The target is a BolA family transcriptional regulator from a Marinimicrobia bacterium: MISEIEDLIKSKMNIVKISIADFSNNHKNHPGNSGGGHYQAVIISDDFKGLSLLERHKKIYSILGDLMQNEIHAFSMKTYTSDEFKNLDAQN

The starting binder is a nanobody, numbered sequentially along its chain: EVQLVESGGGLVQPGRSLTLSCAASGFIDSFNQMGWYRQAPGKQRELVAAIIGDFAAYADSVKGRFTISRDNAKNSIYLQMNSLRPEDTALYYCAAYDFRSRKAYWGQGTQVTVSS

In silico complex, binder last:
Amino acid sequence: MISEIEDLIKSKMNIVKISIADFSNNHKNHPGNSGGGHYQAVIISDDFKGLSLLERHKKIYSILGDLMQNEIHAFSMKTYTSDEFKNLDAQN
Amino acid sequence: EVQLVESGGGLVQPGRSLTLSCAASGFIDSFNQMGWYRQAPGKQRELVAAIIGDFAAYADSVKGRFTISRDNAKNSIYLQMNSLRPEDTALYYCAAYDFRSRKAYWGQGTQVTVSS
Repeated sequence: MISEIEDLIKSKMNIVKISIADFSNNHKNHPGNSGGGHYQAVIISDDFKGLSLLERHKKIYSILGDLMQNEIHAFSMKTYTSDEFKNLDAQN
Repeated sequence: EVQLVESGGGLVQPGRSLTLSCAASGFIDSFNQMGWYRQAPGKQRELVAAIIGDFAAYADSVKGRFTISRDNAKNSIYLQMNSLRPEDTALYYCAAYDFRSRKAYWGQGTQVTVSS
């Protein structure tokens, strides 16, 4: 499922770096969980330039489309441009 | 080629703390995901904590008790486990995922047993 999510996003955006952690197995036994996945992502793309954080998140959710309704229960993300990620590295 | 070696497992009483270490041989890009998985007998392996760059994420069952950290100079990650419970008993694996090649690397695991 991770590679399917990555490939879908890459098919619609110019991705510099993407990494997704899969926490889905931690939620298998929760009441009301229909088997949808739980993911945490870091996404670096210069296609985010000029977009607010909300606009970036909406763009990703729009790309995921039906997966968000059928396959993904939760998708949390950090989004950066290349310059933003370089500045974060420099602060560390 | 990357090799991962875990250490720090052991037998501890409930409520106590333990620190796991994972040393990597070879180069690991700071953006590559590294993390700690665990597998209890009869259960599927589950992701406990992951770190990508400076971003750390945790399973809900361990939030507030476990902290993952990375020391790039030592090419190592750590898992600080506080307030341990019997349900934390498992074989804990270090893993790294190369985001470019999509290749995963796994350690051999270190046993953590929480029992009175």

Every structure and binding outcome here is computed rather than measured.

Problem: Does changing the binder's alanine 57 to asparagine hurt or help binding? Ala57, in CDR2, rests against target Phe23 and Gln40.

Solution: It is predicted to hurt badly, so the starting design remains the parent. No reliable bound structure emerges; perhaps asparagine is too large for this spot.

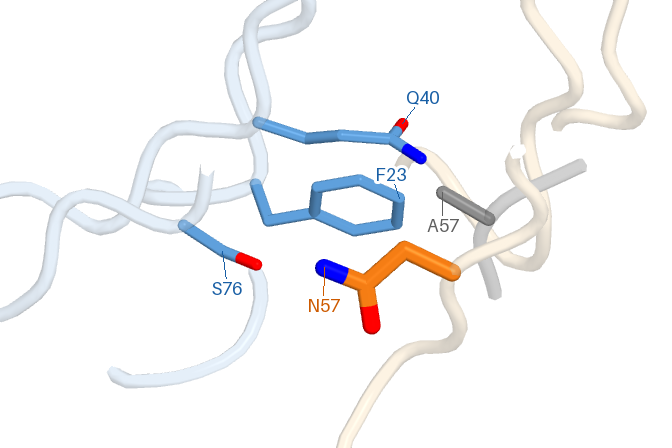
Alanine 57 (gray) to asparagine (orange), with target Phe23, Gln40 and Ser76 (blue). Dashes in these pictures mark polar contacts in a single prediction; the discussion ignores those that don't recur across predictions.

Problem: Does glycine 53 to leucine improve, impair or maintain binding? This CDR2 glycine has no consistent target contact.

Solution: It likely improves predicted binding and is carried forward. Leu53 lies across target strand residues Lys17, Ile18, Ser19 and Val42, probably covering surface that glycine cannot reach. Binder Asn32 gains hydrogen bonds to target Ile18 and Ser19, while binder Phe31 loses contact there.

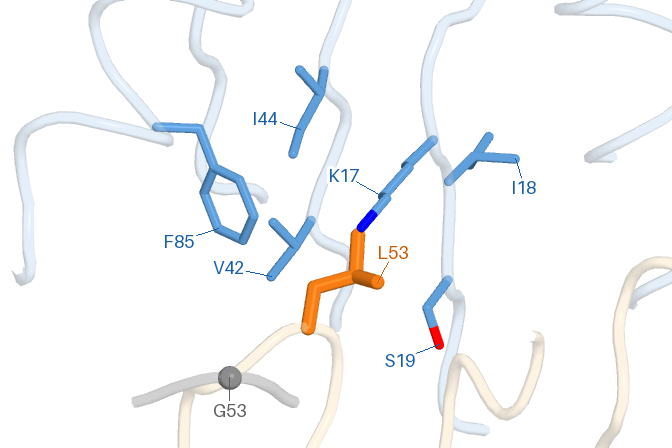
Glycine 53 to leucine, with target Lys17, Ile18, Ser19 and Val42.

Problem: What does tyrosine 97 to serine do to affinity? This CDR3 tyrosine has no lasting hold on the target.

Solution: It leaves predicted affinity about the same, and the parent stays. Ser97 also sits outside the interface, which may explain the indifference.

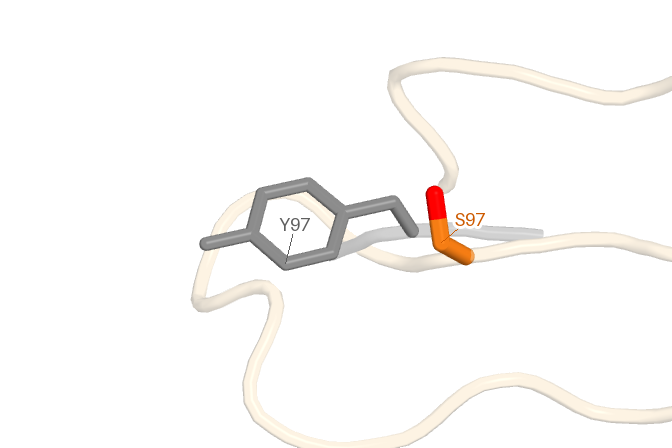
Tyrosine 97 to serine, with no target residue close enough to draw.

Problem: What happens to the interaction with asparagine 32 to aspartate, aspartate 54 to leucine, alanine 57 to glycine and tyrosine 97 to serine? Asn32 hydrogen-bonds to target Ile18 and Ser19, Asp54 sits near target Asp89, Ala57 touches target Phe23, and Tyr97 is unengaged.

Solution: The modelled interaction tightens, and all four edits are kept. Leu54 meets target helix residues Phe85, Leu88 and Asp89, Asp32 hydrogen-bonds to target Ser19, and Gly57 only grazes the surface. Trading charge repulsion for hydrophobic packing plausibly helps, though no single edit can claim the gain.

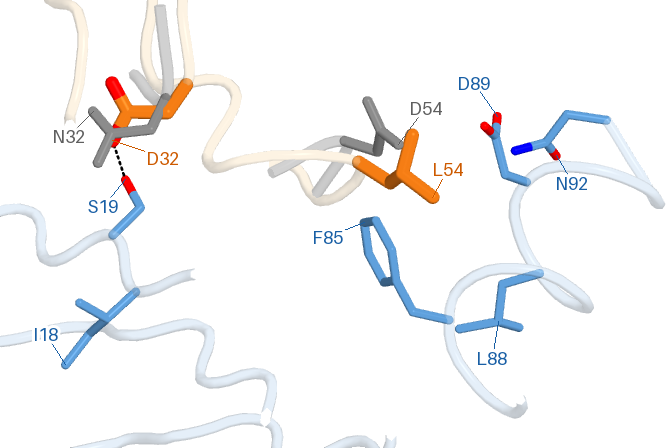
Aspartate 54 to leucine and asparagine 32 to aspartate, with target Ser19, Phe85, Leu88 and Asp89.

Problem: Does alanine 59 to asparagine hurt or help? Ala59, in CDR2, touches target Phe23 and Asn26.

Solution: Neither, by prediction, so the parent stands. Asn59 just brushes target Phe23, Ser24 and Asn25, and binder backbone hydrogen bonds to target Asn25 and Gln40 disappear. The contacts don't explain why this is tolerated.

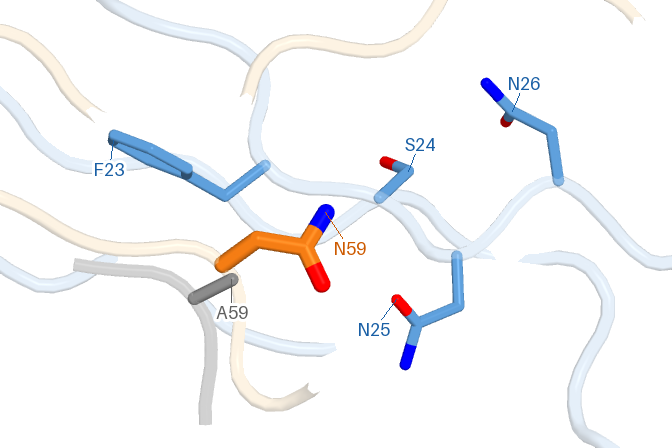
Alanine 59 to asparagine, with target Phe23, Ser24, Asn25 and Asn26.

Problem: Do glycine 57 to serine and tyrosine 58 to aspartate improve, impair or maintain binding? Gly57 skims target Phe23 and Gln40, and binder Tyr58's backbone hydrogen-bonds to that glutamine.

Solution: They are expected to maintain it, and neither is kept. Ser57 touches target Phe23 and hydrogen-bonds to target Gln40, possibly offsetting the bond lost at position 58.

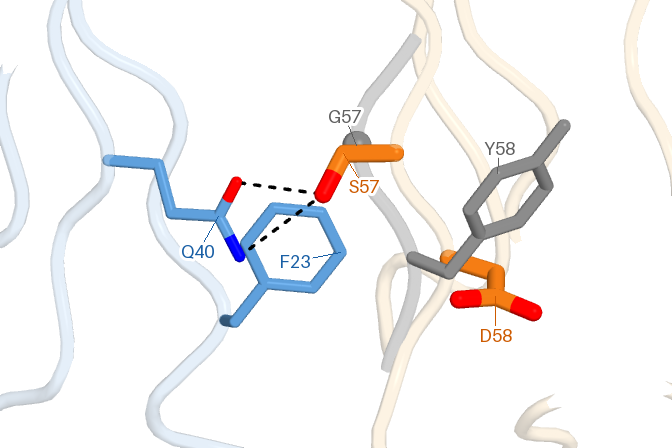
Glycine 57 to serine and tyrosine 58 to aspartate, with target Phe23 and Gln40.

Problem: What do aspartate 98 to serine, phenylalanine 99 to aspartate, arginine 100 to serine and serine 101 to threonine do to affinity? Of these CDR3 residues, only Phe99 consistently touches the target, at Lys10 and Ile18.

Solution: Computed affinity hardly moves, and the parent stays. Asp99 forms a salt bridge with target Lys10 but approaches target Glu6, which loses its bridge to binder Arg102. These charge effects may cancel.

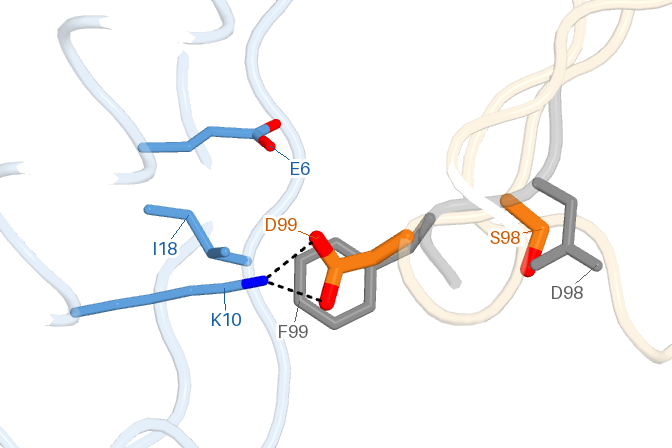
Phenylalanine 99 to aspartate and aspartate 98 to serine, with target Glu6, Lys10 and Ile18.

Problem: How does the interaction respond to isoleucine 52 to threonine, phenylalanine 55 to glycine, phenylalanine 99 to serine and arginine 102 to methionine? Ile52 and Phe55 cover the target strands around Val42, Phe99 touches target Lys10 and Ile18, and Arg102 forms salt bridges with target Glu6 and Asp7.

Solution: The predicted interaction loosens sharply, and the edits are dropped. There is no dependable complex to inspect, but stripping hydrophobic bulk from CDR2 is one plausible cause.

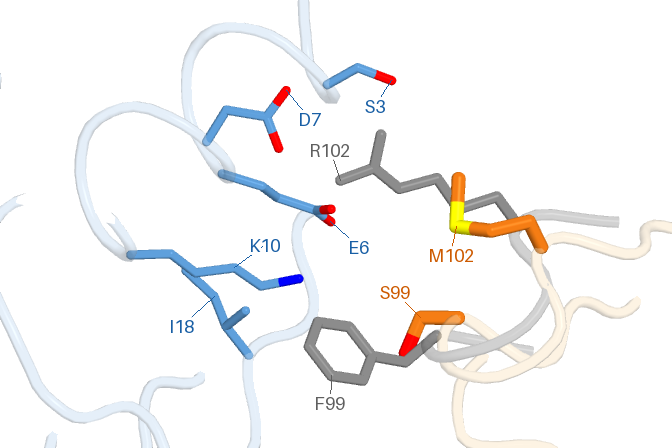
Arginine 102 to methionine and phenylalanine 99 to serine, overlaid on the parent's pose, with target Glu6, Asp7, Lys10 and Ile18.

Problem: Do phenylalanine 55 to isoleucine and phenylalanine 99 to aspartate hurt or help? Phe55 contacts target Val42, Lys78, Tyr80 and Leu88; Phe99 contacts target Lys10 and Ile18.

Solution: They help predicted binding, and this design becomes the parent. Ile55 keeps the strand contacts but releases target Leu88. Asp99 now hydrogen-bonds to target Ser19, despite the like charge of target Glu6 nearby. That bond or a better fit at position 55 could be responsible.

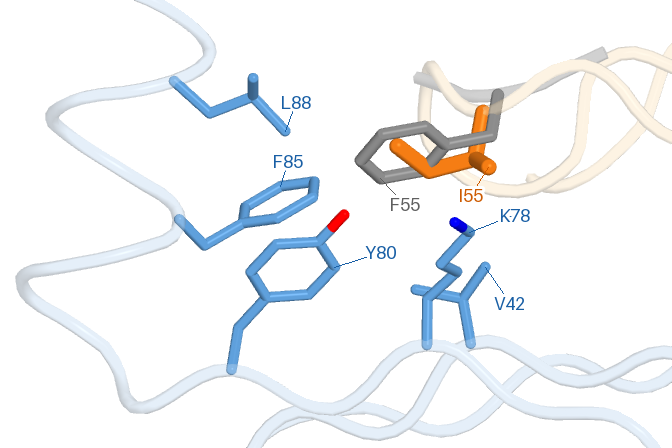
Phenylalanine 55 to isoleucine, with target Val42, Lys78, Tyr80 and Leu88.

Problem: Do glutamine 33 to arginine and leucine 53 to phenylalanine improve, impair or maintain binding? Gln33, in CDR1, hydrogen-bonds to the target's Ser19 and Ile20 backbone and touches its Ala21. Leu53 contacts target Lys17, Ser19, Val42 and Phe85.

Solution: They are expected to impair it greatly, so the parent stays. Arg33 keeps the hydrogen bonds and Phe53 adds target Ile18 and Ile44, but binder Asp32 loses a salt bridge to target Lys17. The bulkier pair may displace its neighbours.

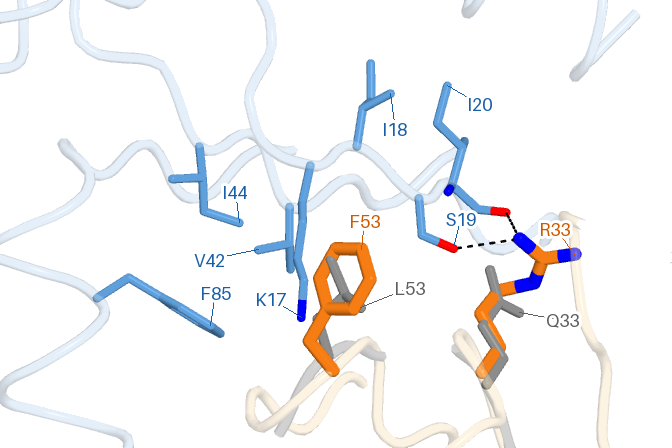
Leucine 53 to phenylalanine and glutamine 33 to arginine, with target Lys17, Ser19, Ile20 and Val42.

Problem: What happens to affinity with isoleucine 55 to methionine, glycine 57 to valine, tyrosine 58 to serine and arginine 102 to lysine? Ile55 contacts target Val42, Lys78 and Tyr80, Gly57 and Tyr58 adjoin target Gln40, and Arg102 grazes target Ser3 and Glu6.

Solution: Predicted affinity falls steeply, and nothing is kept. Met55 misses target Lys78, while Val57 presses on target Phe23 and Gln40. Binder Ile52 loses touch with that glutamine, suggesting crowding at position 57, though the edits aren't separated.

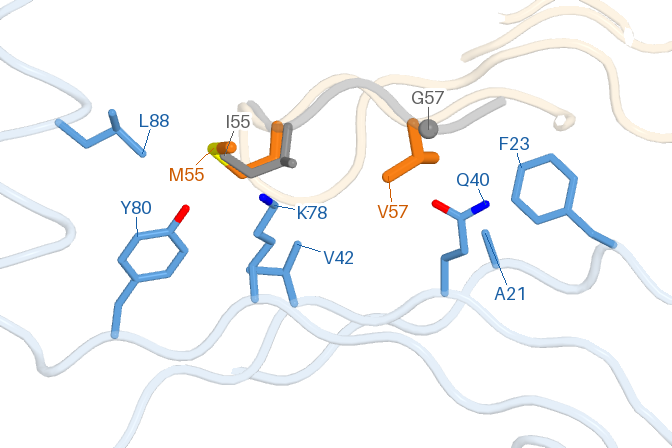
Isoleucine 55 to methionine and glycine 57 to valine, with target Phe23, Gln40, Val42, Lys78 and Tyr80.

Problem: What do glutamine 33 to asparagine, isoleucine 52 to leucine, leucine 53 to isoleucine and lysine 103 to arginine do to the interaction? Gln33, Ile52 and Leu53 cluster around target Ser19; binder Lys103 has no regular partner.

Solution: They loosen the modelled interaction, and the parent stands. Leu52 and Ile53 reach more of the target, but binder Asn33 and Asp99 lack the parent's hydrogen bonds to target Ser19. The extra packing apparently fails to compensate.

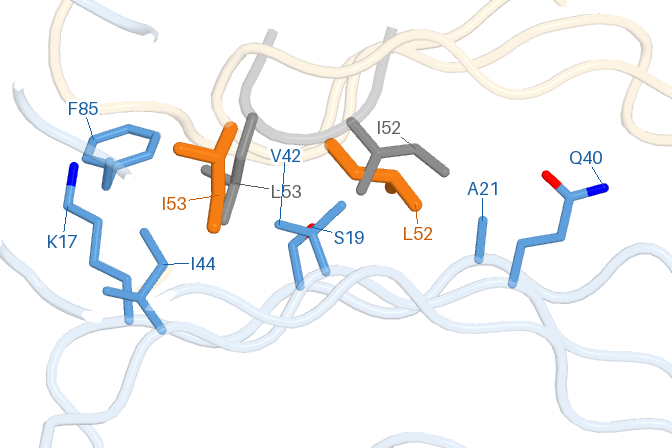
Leucine 53 to isoleucine and isoleucine 52 to leucine, with target Ser19, Ala21, Val42 and Ile44.

Problem: Do leucine 54 to phenylalanine and isoleucine 55 to leucine hurt or help? Leu54 touches target Phe85 and Asp89; Ile55 touches target Val42, Lys78 and Tyr80.

Solution: They hurt predicted binding and are discarded. Those contacts persist and Leu55 adds target Leu88, but binder Glu46 and Ala59 lose target Asn26. The new shapes may shift how the nanobody sits.

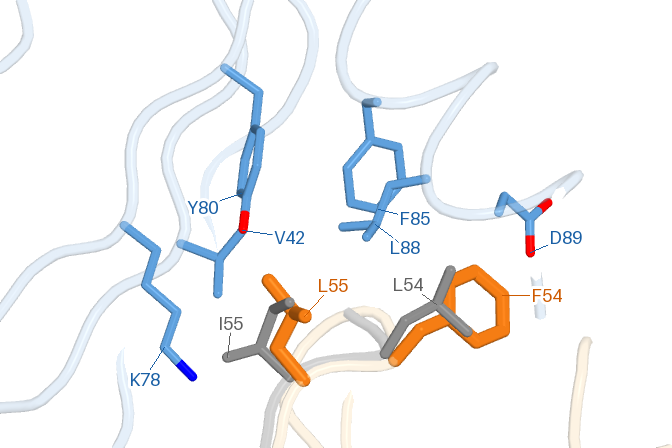
Isoleucine 55 to leucine and leucine 54 to phenylalanine, with target Val42, Tyr80, Phe85 and Leu88.

Problem: Do leucine 53 to glutamate and tyrosine 58 to phenylalanine improve, impair or maintain binding? Leu53 lies against target Lys17, Ser19, Val42 and Phe85; Tyr58's backbone bonds to target Gln40.

Solution: They likely impair computed binding severely, so the parent remains. Both positions keep their partners, though binder Asp99 loses its bond to target Ser19. Placing a charge against the target's hydrophobic Val42 and Phe85 is probably costly.

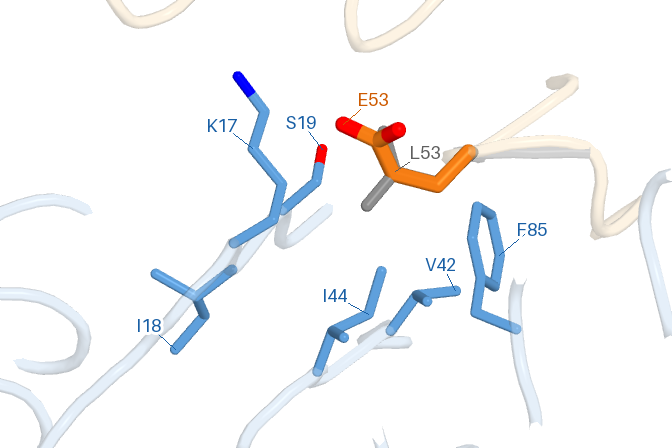
Leucine 53 to glutamate, with target Lys17, Ser19, Val42 and Phe85.

Problem: What does glutamine 33 to asparagine alone do to affinity? Gln33 spans target Ser19, Ile20 and Ala21.

Solution: It greatly reduces predicted affinity and is dropped. Asn33 retains only the hydrogen bond to target Ser19, and binder Asp99 loses its own. The shorter amide seems unable to span this strand.

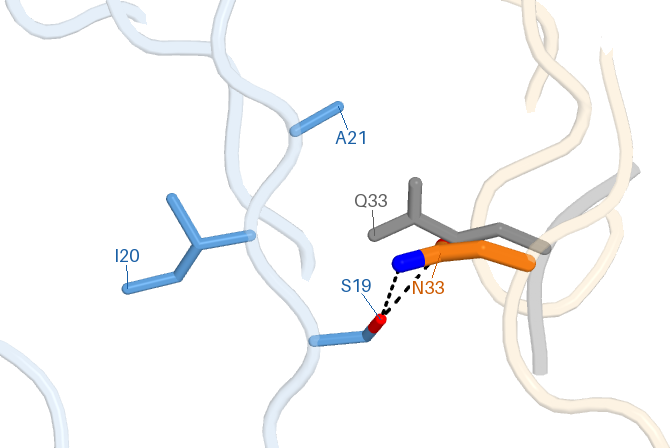
Glutamine 33 to asparagine, with target Ser19, Ile20 and Ala21.

Problem: What do serine 30 to arginine, glutamine 33 to isoleucine, alanine 56 to proline and alanine 104 to threonine do to the interaction? Only Gln33 reliably engages the target, from Ser19 to Ala21.

Solution: Nothing notable; the predicted interaction holds, and the parent stays. Ile33 rests on target Ser19 and Ala21 without hydrogen bonds, and the others remain unengaged. Hydrophobic packing may substitute for glutamine's bonds, unless the accompanying edits compensate.

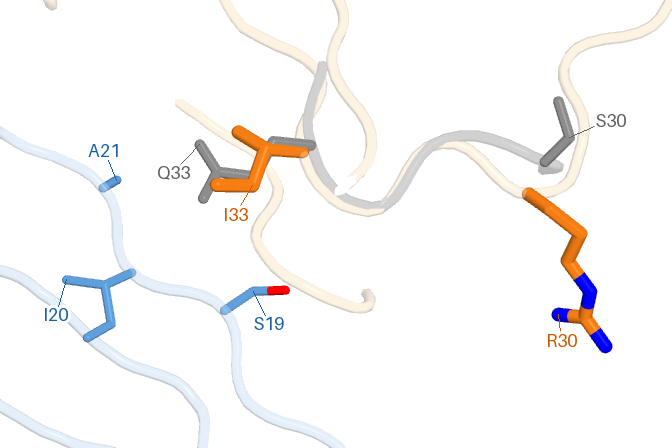
Glutamine 33 to isoleucine and serine 30 to arginine, with target Ser19, Ile20 and Ala21.

The best design is that last parent, carrying Asp32, Leu53, Leu54, Ile55, Gly57, Ser97 and Asp99. It is predicted to bind far better than the start, with moderate confidence in its interface: EVQLVESGGGLVQPGRSLTLSCAASGFIDSFDQMGWYRQAPGKQRELVAAIILLIAGYADSVKGRFTISRDNAKNSIYLQMNSLRPEDTALYYCAASDDRSRKAYWGQGTQVTVSS

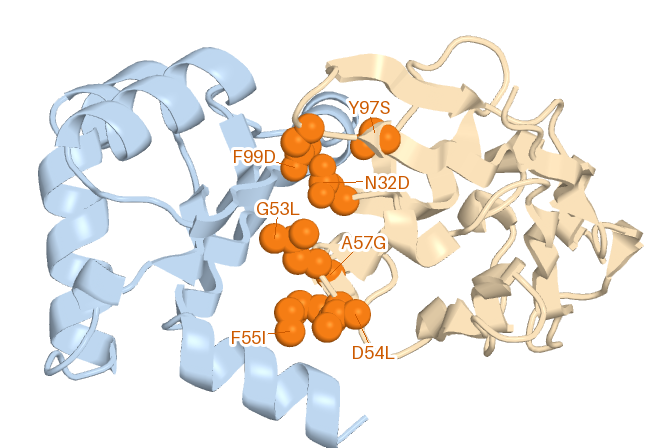
The final complex, with the target pale blue, the binder pale orange and changed side chains as orange spheres.

For this target, the predictions favor an aliphatic stretch at binder positions 52 to 55, covering the target's strands around Ser19 and Val42 and its helix at Phe85. Leu53 has the cleanest evidence, since the other gains come from grouped edits. Binder position 33 suits glutamine, which bonds along the target strand, or possibly isoleucine, and position 57 suits a small residue. Around this core, binder Asp32 pairs with target Lys17, binder Asp99 bonds to target Ser19, and framework residues 45 to 47 hold target Asn25 and Asn26.

The predictions argue against asparagine at binder position 33 or 57. Less directly, they discourage acidic residues at 53 or 54, valine at 57, and shrinking 52 and 55 together. Designs with phenylalanine at 53 or 54 also fare worse, so fit appears to matter more than added bulk.